Designing a nanobody against an acyl carrier protein

The target was an acyl carrier protein from Actinomycetes: MTISSGEIVADLHELSDQLDLDLEEVEVSGASSLENDLGMDSLNLMDFLVFLEKKYRVKISDEHLNDVETISDIVHVLNEISPAAAGPTGDAAA

The starting nanobody, numbered sequentially along its chain, was: QVQLVESGGGSVQAGGSLRLSCAASGNTDGVFRRGWFRQAPGKEREGVAALRADSGWAYYADSVKGRFTVSLDNAKNTVYLQMNSLKPEDTALYYCAARKFVDTPNGKPYKIDSYWGQGTQVTVSA

Structure prediction before any mutation:
């Protein structure tokens, strides 16, 4: 399973009230900067990442967090560490 | 429910140090995200530091990196903020915060409860 930026954007909108983010007039895309465009602070970001860990059943290590600046960065990290991202390539494994 | 109690605030001269404490009590199951915020007069509240209590991983705002250290005493369920090399611009009301994932009826982990302390004042004189 490949996690899309559209899914992560939807997840962010689902949590926006809980994260105290005002996204009503903000265009959110894969290129959006978490801090500069979306107004996330360190606690918001950690909350969002923990939510994603639970939803996608992965663990995000501290080395992954050092490189995360945009929605696309999150999508990349999730797809690298998700076991489902390496799913079948069309083989009917018997 | 989770209660957070800050302590350790006060007045100090520039270049000095303070250590803030945030003791958590109550139903702390699932509380592993702890953070510090501050709000200076006339400014919006900003995040200062955050800690994953389960791993010890910490994150700091650029304005405090190298000067502030967050740590955890698991036995006392208490998070500390060690503030060194304090500057007048660090003057603010400092709040601790905690986040808890709350199980929902269908097992979806989509609810996050937030808990805040009352705040402790830090004043740094030139």
């Amino acid at each position: 399973m490949t996690i899309s930026s559209g899914e992560i954007v939807a997840d962010l909108h689902e949590l926006s009230d809980q994260l105290d983010l005002d996204l009503e007039e903000v265009e959110v895309s894969g290129a959006s900067s978490l801090e500069n465009d979306l107004g996330m602070d360190s606690l918001n970001l950690m909350d969002f990442l923990v939510f994603l860990e639970k939803k996608y059943r992965v663990k995000i290590s501290d080395e992954h967090l050092n490189d995360v600046e945009t929605i696309s960065d999150i999508v990349h990290v999730l797809n690298e560490i998700s076991p489902a991202a390496a799913g079948p390539t069309g083989d009917a494994a018997a | 429910q989770v209660q957070l109690v800050e302590s350790g605030g006060g007045s100090v001269q520039a270049g000095g140090s303070l250590r803030l404490s945030c003791a958590a009590s109550g139903n702390t199951d699932g509380v592993f995200r702890r953070g510090w915020f501050r709000q200076a007069p006339g400014k919006e509240r900003e995040g200062v530091a955050a800690l994953r209590a389960d791993s010890g991983w910490a994150y700091y705002a650029d304005s405090v990196k190298g000067r502030f250290t967050v740590s955890l005493d698991n036995a006392k369920n208490t998070v500390y903020l060690q503030m060194n090399s304090l500057k007048p611009e660090d003057t603010a009301l400092y709040y601790c915060a905690a986040r808890k994932f709350v199980d929902t009826p269908n097992g979806k982990p989509y609810k996050i409860d937030s808990y805040w302390g009352q705040g402790t004042q830090v004043t740094v004189s030139a």

All structures and outcomes were computed rather than measured, with each mutation judged by how a model rated the predicted interface.

1. The first candidate changed tyrosine 110 to asparagine in the nanobody's CDR3 loop. The tyrosine lay against target Phe51 and Lys55, and its backbone hydrogen-bonded to Gln18. The model found binding about as likely as before, so the starting design remained the parent, the best design so far. Asn110 only grazed target Gln18 and Phe51, suggesting that the ring was dispensable here.

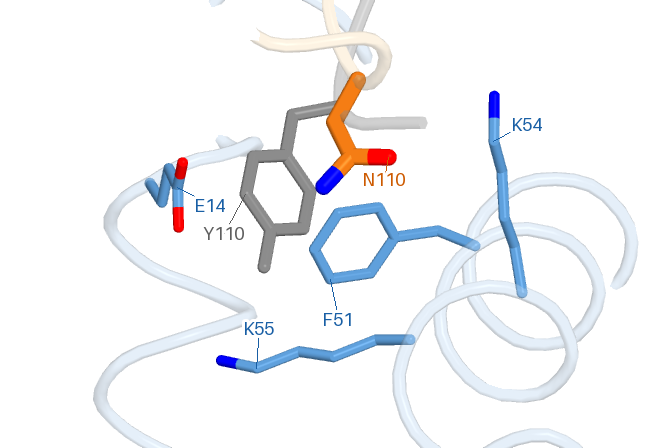
Tyrosine 110 (gray) to asparagine (orange), with target Glu14, Phe51, Lys54 and Lys55 in blue. Only one of the repeated predictions is pictured each time, with dashes for its possible hydrogen bonds; the text counts only contacts that most of the models share.

2. In CDR2, tyrosine 59 to lysine replaced a ring resting on target Ser42. The predicted likelihood of binding hardly moved, and the parent was kept. Lysine still reached Ser42, perhaps because its long carbon chain could stand in for the ring.

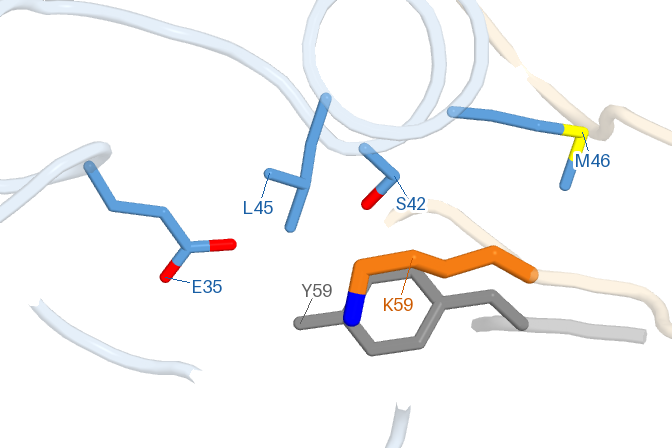
Tyrosine 59 to lysine, with target Glu35, Ser42, Leu45 and Met46.

3. Arginine 33 to methionine and glycine 35 to threonine in CDR1 accompanied arginine 99 to glycine in CDR3. Both arginines formed salt bridges with target Asp47, while Gly35 brushed target Leu43. By the model, this candidate was less likely to bind. It could not be placed reliably on the target, plausibly because Asp47 had lost its positive partners, although no mutation was tested alone.

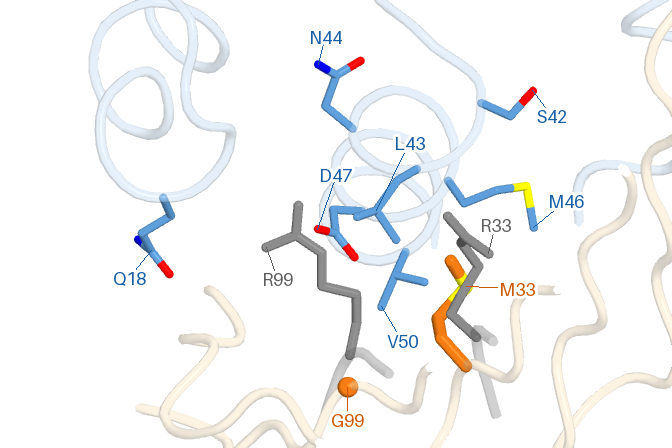
Arginine 33 to methionine and arginine 99 to glycine, with target Gln18, Leu43, Met46 and Asp47.

4. CDR3 received valine 102 to leucine, lysine 111 to leucine and aspartate 113 to tyrosine. Of the old residues, only Lys111 reached the target, grazing Gln18. The model judged this candidate more likely to bind, and it became the parent. The new side chains added no steady contacts, and nanobody Tyr110 left target Lys55, so the contacts did not explain the gain.

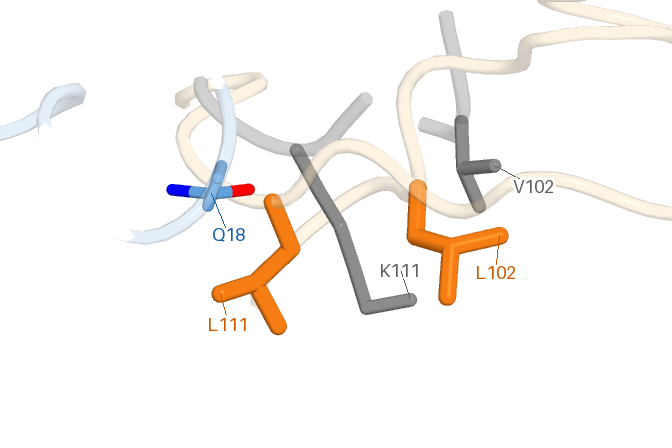
Lysine 111 to leucine and valine 102 to leucine, with target Gln18.

5. Also in CDR3, phenylalanine 101 to isoleucine came with threonine 104 to aspartate and lysine 108 to arginine. Phe101 sat against target Val50, Phe51 and Lys54; the others had no lasting contact. Binding became more likely in the model, and all three mutations were carried forward. Ile101 kept the same neighbours, while nanobody Asp103 gained a salt bridge to target Lys54 and nanobody Trp57 met target Met46. The loop may have settled more favorably, though the credit belonged to the set.

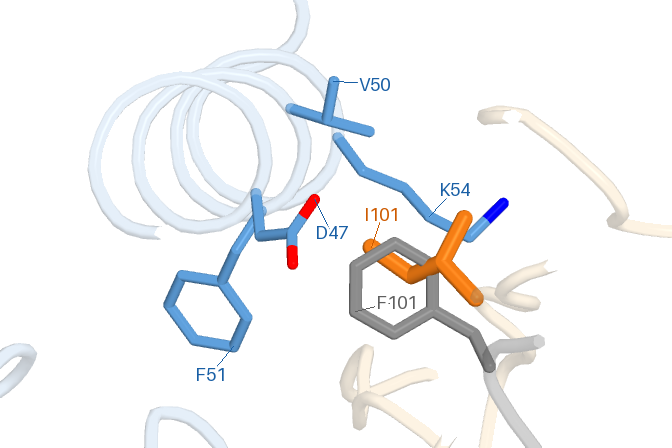
Phenylalanine 101 to isoleucine, with target Asp47, Val50, Phe51 and Lys54.

6. The next candidate combined arginine 34 to methionine, isoleucine 101 to leucine, proline 109 to tyrosine and tyrosine 113 to aspartate. Arg34 had no steady partner. In CDR3, Ile101 and Pro109 together covered target Val50, Phe51, Lys54 and Lys55, and Tyr113 now leaned on target Gln18. The model rated it less likely to bind. Leu101 retained only target Lys54, Tyr109 merely brushed target Glu14, and Asp113 lost contact. Poorer coverage of the hydrophobic patch was a likely cause, although nanobody Tyr110 moved onto part of it.

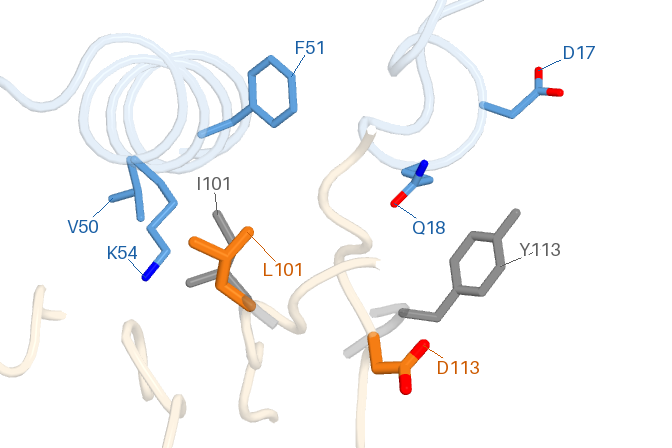
Isoleucine 101 to leucine and tyrosine 113 to aspartate, with target Asp17, Gln18, Val50, Phe51 and Lys54.

7. Valine 31 to isoleucine, serine 55 to glycine, glycine 56 to serine and lysine 100 to alanine altered all three CDRs at positions without steady target contacts. This candidate was more likely to bind, by the model, and replaced the parent. Ser56 lightly touched target Lys59 and Asp62, nanobody Trp57 gained target Ser42 and Leu43, and nanobody Asp54 no longer sat near target Glu53. Moving the flexible glycine may have reshaped CDR2 and eased repulsion between those acids.

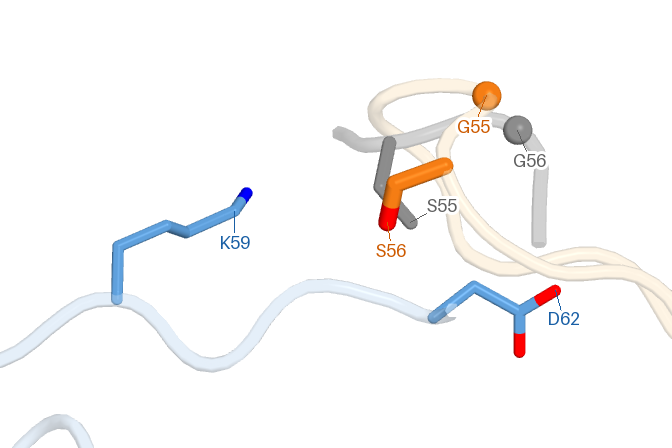
Glycine 56 to serine and serine 55 to glycine, with target Lys59 and Asp62.

8. Glycine 30 to aspartate changed a CDR1 residue that made no regular contact with the target. The modelled likelihood of binding fell. Asp30 also found no partner, yet nanobody Trp57 left target Ser42 and Leu43, and nanobody Leu111 left target Leu15. The effect seemed indirect, perhaps reflecting a need for glycine's backbone freedom.

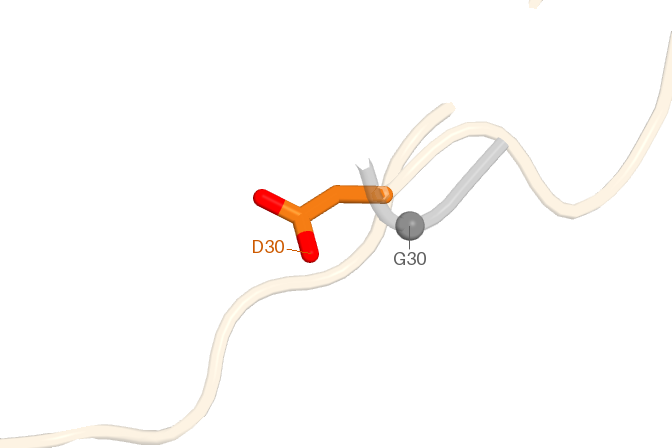
Glycine 30 to aspartate, with no target residue near enough to show.

9. Phenylalanine 32 to proline in CDR1 was joined by aspartate 103 to glutamate and tyrosine 113 to asparagine. Phe32 rested on target Asp47 and Val50, Asp103 paired with target Lys54, and Tyr113 met target Gln18. The model found binding far less likely and gave no reliable arrangement of the complex. Proline removed an aromatic surface and may have distorted CDR1, but the other mutations could have contributed.

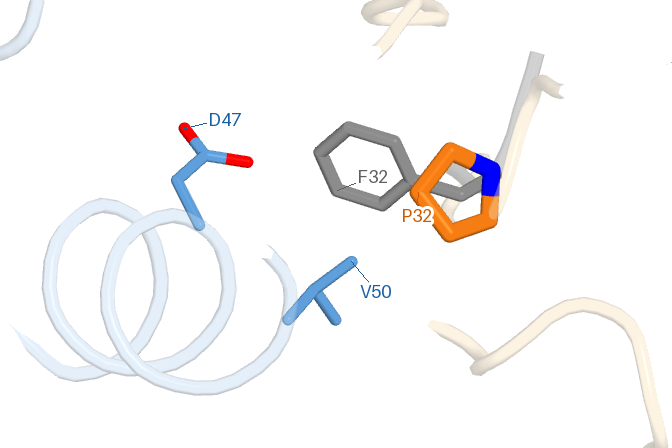
Phenylalanine 32 to proline, with target Asp47 and Val50.

10. Phenylalanine 32 to serine, serine 56 to threonine and aspartate 103 to tyrosine replaced, respectively, the ring on target Asp47 and Val50, a faint contact with Lys59 and Asp62, and the charge facing Lys54. Predicted chances of binding dropped sharply. Ser32 kept only target Val50, Thr56 grazed target Asp62, and Tyr103 scarcely reached target Lys54. Losing both nonpolar surface and a salt bridge probably accounted for the drop.

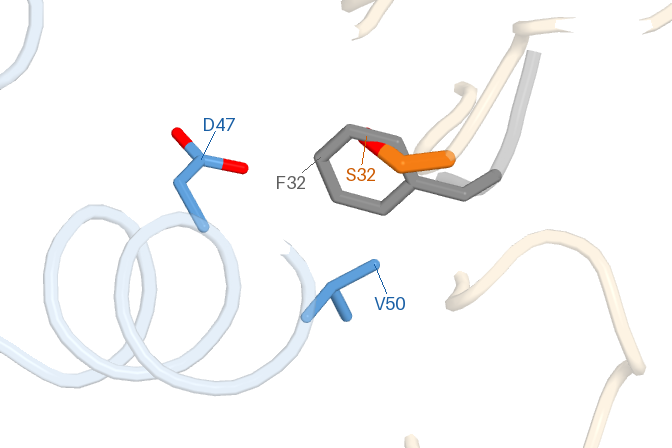
Phenylalanine 32 to serine, with target Asp47 and Val50.

11. Aspartate 103 to glutamate, proline 105 to aspartate and tyrosine 113 to aspartate made CDR3 more acidic. Asp103 had paired with target Lys54 and Tyr113 had touched target Gln18, while Pro105 had no steady partner. The model saw little difference, and the parent stayed. Glu103 and Asp105 made no lasting contact, but Asp113 hydrogen-bonded to target Gln18 and nanobody Arg108 paired with target Glu14. These polar contacts may have offset the lost salt bridge.

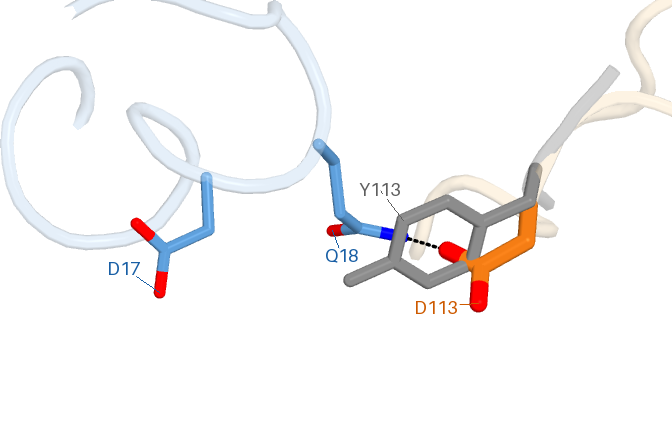
Tyrosine 113 to aspartate, with target Asp17 and Gln18.

12. Serine 56 to asparagine and tryptophan 57 to phenylalanine in CDR2 came with leucine 111 to methionine. Ser56 skimmed target Lys59 and Asp62, Trp57 covered target Ser42, Leu43 and Met46, and Leu111 met target Leu15 and Gln18. The candidate was predicted to be less likely to bind. Asn56 remained peripheral, Phe57 moved to target Ser61, Asp62 and Leu65, and Met111 turned toward target Asp47 and Phe51. Both hydrophobic replacements apparently fitted their predecessors' sites less well.

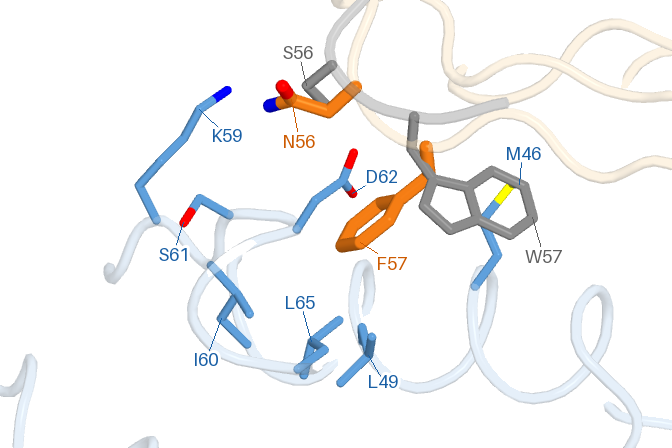
Tryptophan 57 to phenylalanine and serine 56 to asparagine, with target Met46, Lys59, Ser61, Asp62 and Leu65.

13. Phenylalanine 32 to serine was next combined with alanine 50 to isoleucine in CDR2 and tyrosine 113 to leucine. Phe32 lay on target Asp47 and Val50, Ala50 brushed target Leu43, and Tyr113 contacted target Gln18. By the model, binding was far less likely. The nanobody shifted, with Ile50 against target Leu43, Ser32 on target Val50 alone and Leu113 disengaged. Its Arg99 also lost a hydrogen bond to the target's Gln18 backbone. Removing bulk in one place and adding it in another may have unseated the interface.

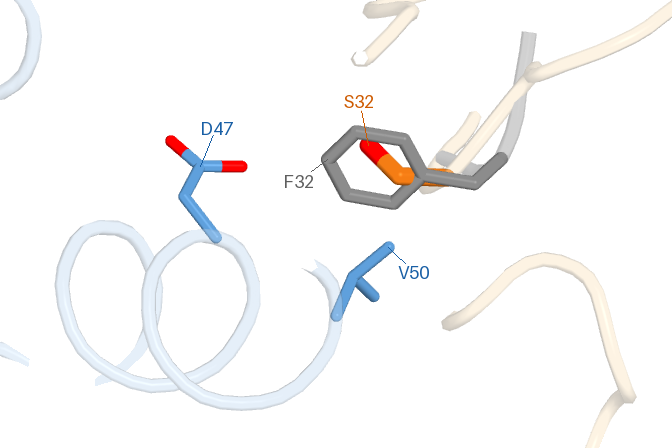
Phenylalanine 32 to serine, beside target Asp47 and Val50.

14. Alanine 53 to threonine changed a CDR2 residue with no steady target contact. The model considered this candidate more likely to bind, making it the new parent. Thr53 had no steady contact either, but nanobody Arg99 settled against target Asp47 and nanobody Tyr113 reached target Asp17. The branched side chain may have helped indirectly, by adjusting how the loops sat.

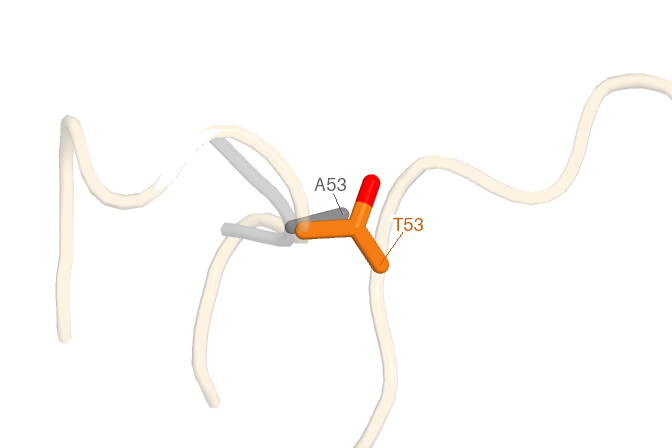
Alanine 53 to threonine, with no target residue near enough to show.

15. Tryptophan 57 to methionine accompanied leucine 102 to aspartate and proline 109 to threonine. Trp57 covered target Leu43 and Met46, Leu102 grazed target Lys54, and Pro109 nestled against target Phe51, Lys54 and Lys55. The computed likelihood of binding fell steeply. Met57 kept target Met46 but traded Leu43 for Leu49 and Leu65, Asp102 had no partner, and Thr109 only brushed target Glu14. Nanobody Asp103 and Leu111 also lost contacts, suggesting a wider disturbance of CDR3.

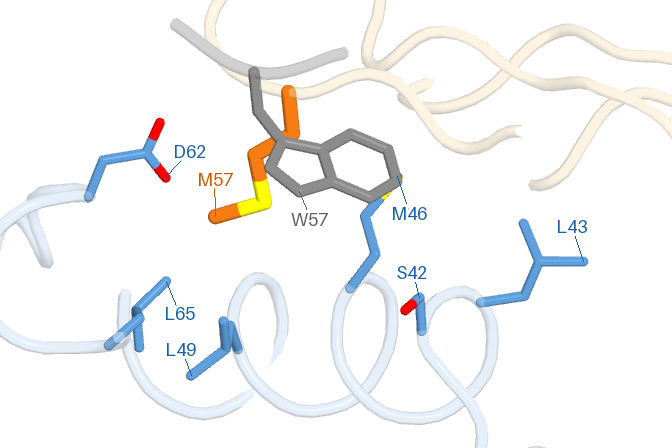
Tryptophan 57 to methionine, with target Leu43, Met46, Leu49 and Leu65.

16. CDR3 took alanine 100 to lysine, proline 109 to phenylalanine, tyrosine 113 to glutamate and serine 114 to threonine. Of these, only Pro109, on target Phe51, Lys54 and Lys55, and Tyr113, on target Asp17 and Gln18, had steady contacts. The model made binding less likely than for the parent. Phe109 skimmed target Glu14, the other new residues found no partners, and nanobody Asp103 and Leu111 again lost contacts. Every replacement of Pro109 had left its patch, hinting that proline's compact, rigid ring shaped the loop, though none was tested alone.

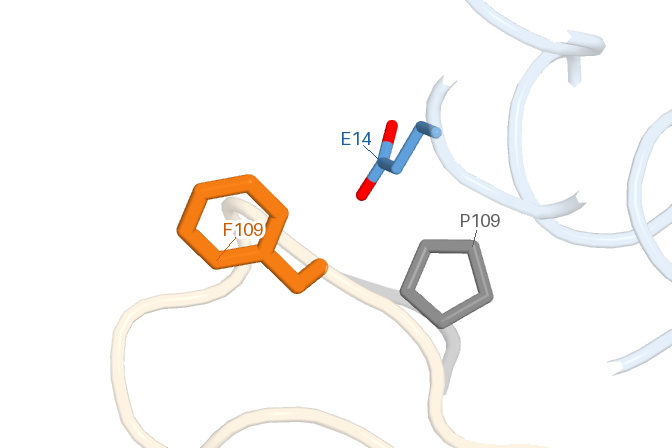
Proline 109 to phenylalanine, with target Glu14 and the old nanobody overlaid on the new pose.

17. Alanine 58 to threonine altered another CDR2 position lacking a steady target partner. The candidate was about as likely to bind as the parent, by the model, and was not adopted. Thr58 formed no lasting contact, consistent with a tolerant position outside the interface.

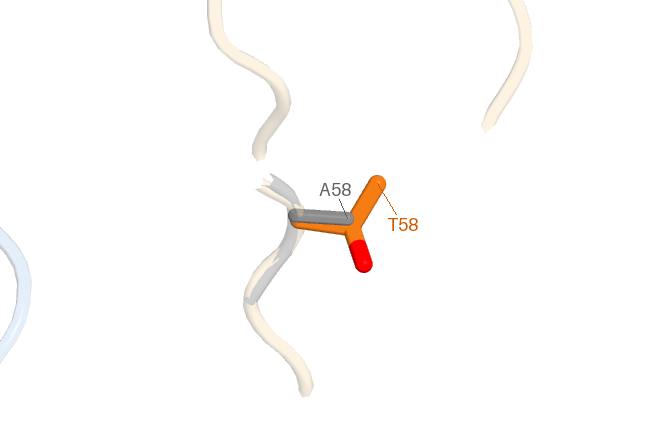
Alanine 58 to threonine, with no target residue near enough to show.

18. Phenylalanine 32 to tryptophan and arginine 33 to leucine came with tyrosine 113 to glutamine. Phe32 touched target Asp47 and Val50, Arg33 paired with that same aspartate, and Tyr113 lay on target Asp17 and Gln18. The model judged binding far less likely. Trp32 kept the old contacts and added target Met46, but Leu33 only grazed target Leu43, Gln113 disengaged, and nanobody Leu111 left target Gln18 and Leu19. The missing salt bridge and rearranged CDR3 were plausible causes, as was the larger ring.

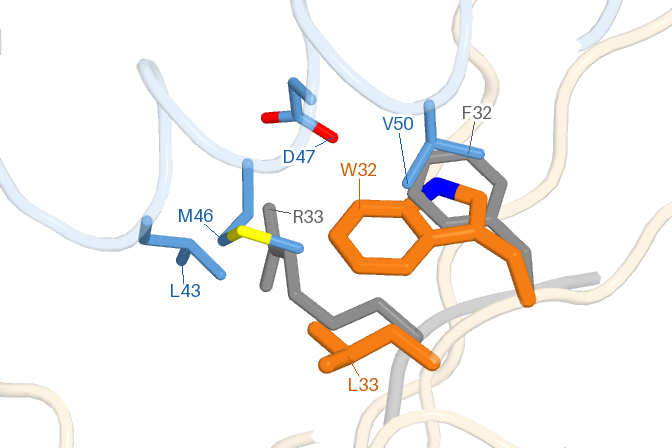
Phenylalanine 32 to tryptophan and arginine 33 to leucine, with target Leu43, Met46, Asp47 and Val50.

The best design was candidate 14, which also carried the mutations of candidates 4, 5 and 7. It had a confidently predicted interface and was, by the model, far more likely to bind than the starting nanobody.

Its sequence was: QVQLVESGGGSVQAGGSLRLSCAASGNTDGIFRRGWFRQAPGKEREGVAALRTDGSWAYYADSVKGRFTVSLDNAKNTVYLQMNSLKPEDTALYYCAARAILDDPNGRPYLIYSYWGQGTQVTVSA

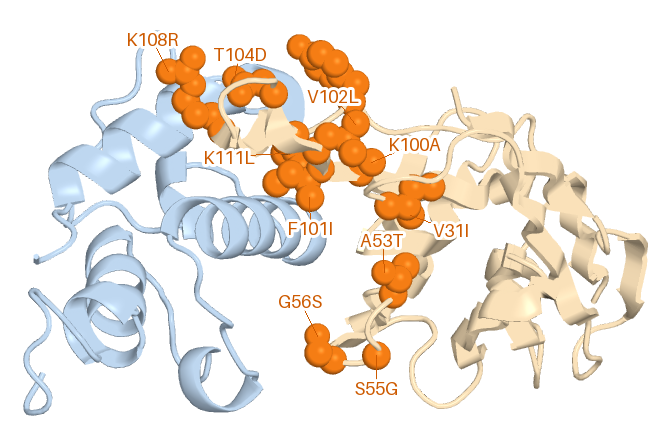
The final complex, with the target pale blue, the nanobody pale orange and side chains that differ from the start as orange spheres.

Against this largely helical site, the predictions favored hydrophobic coverage supported by complementary charges. The nanobody's aromatic Phe32, branched Ile101 and rigid Pro109 covered the target around Val50 and Phe51. Its aromatic Phe37, Trp57 and Tyr59 gathered around target Leu43, while Leu111 and Tyr113 lay along target Asp17 to Leu19. Positive Arg33 and Arg99 paired with target Asp47, and Arg52 with target Glu53. Negative Asp54 and Asp103 met target Lys59 and Lys54, respectively.

The predictions disfavored candidates that replaced nanobody Phe32, Trp57, Pro109 or the arginines facing target Asp47, although those mutations always came with others. They also disfavored aspartate in place of Gly30. Nanobody positions 59, 103, 110 and 113 each tolerated a substitution in at least one setting. Overall, the model favored keeping the central rings and positive charges while adjusting nearby loop residues, such as position 53, that need not touch the target themselves.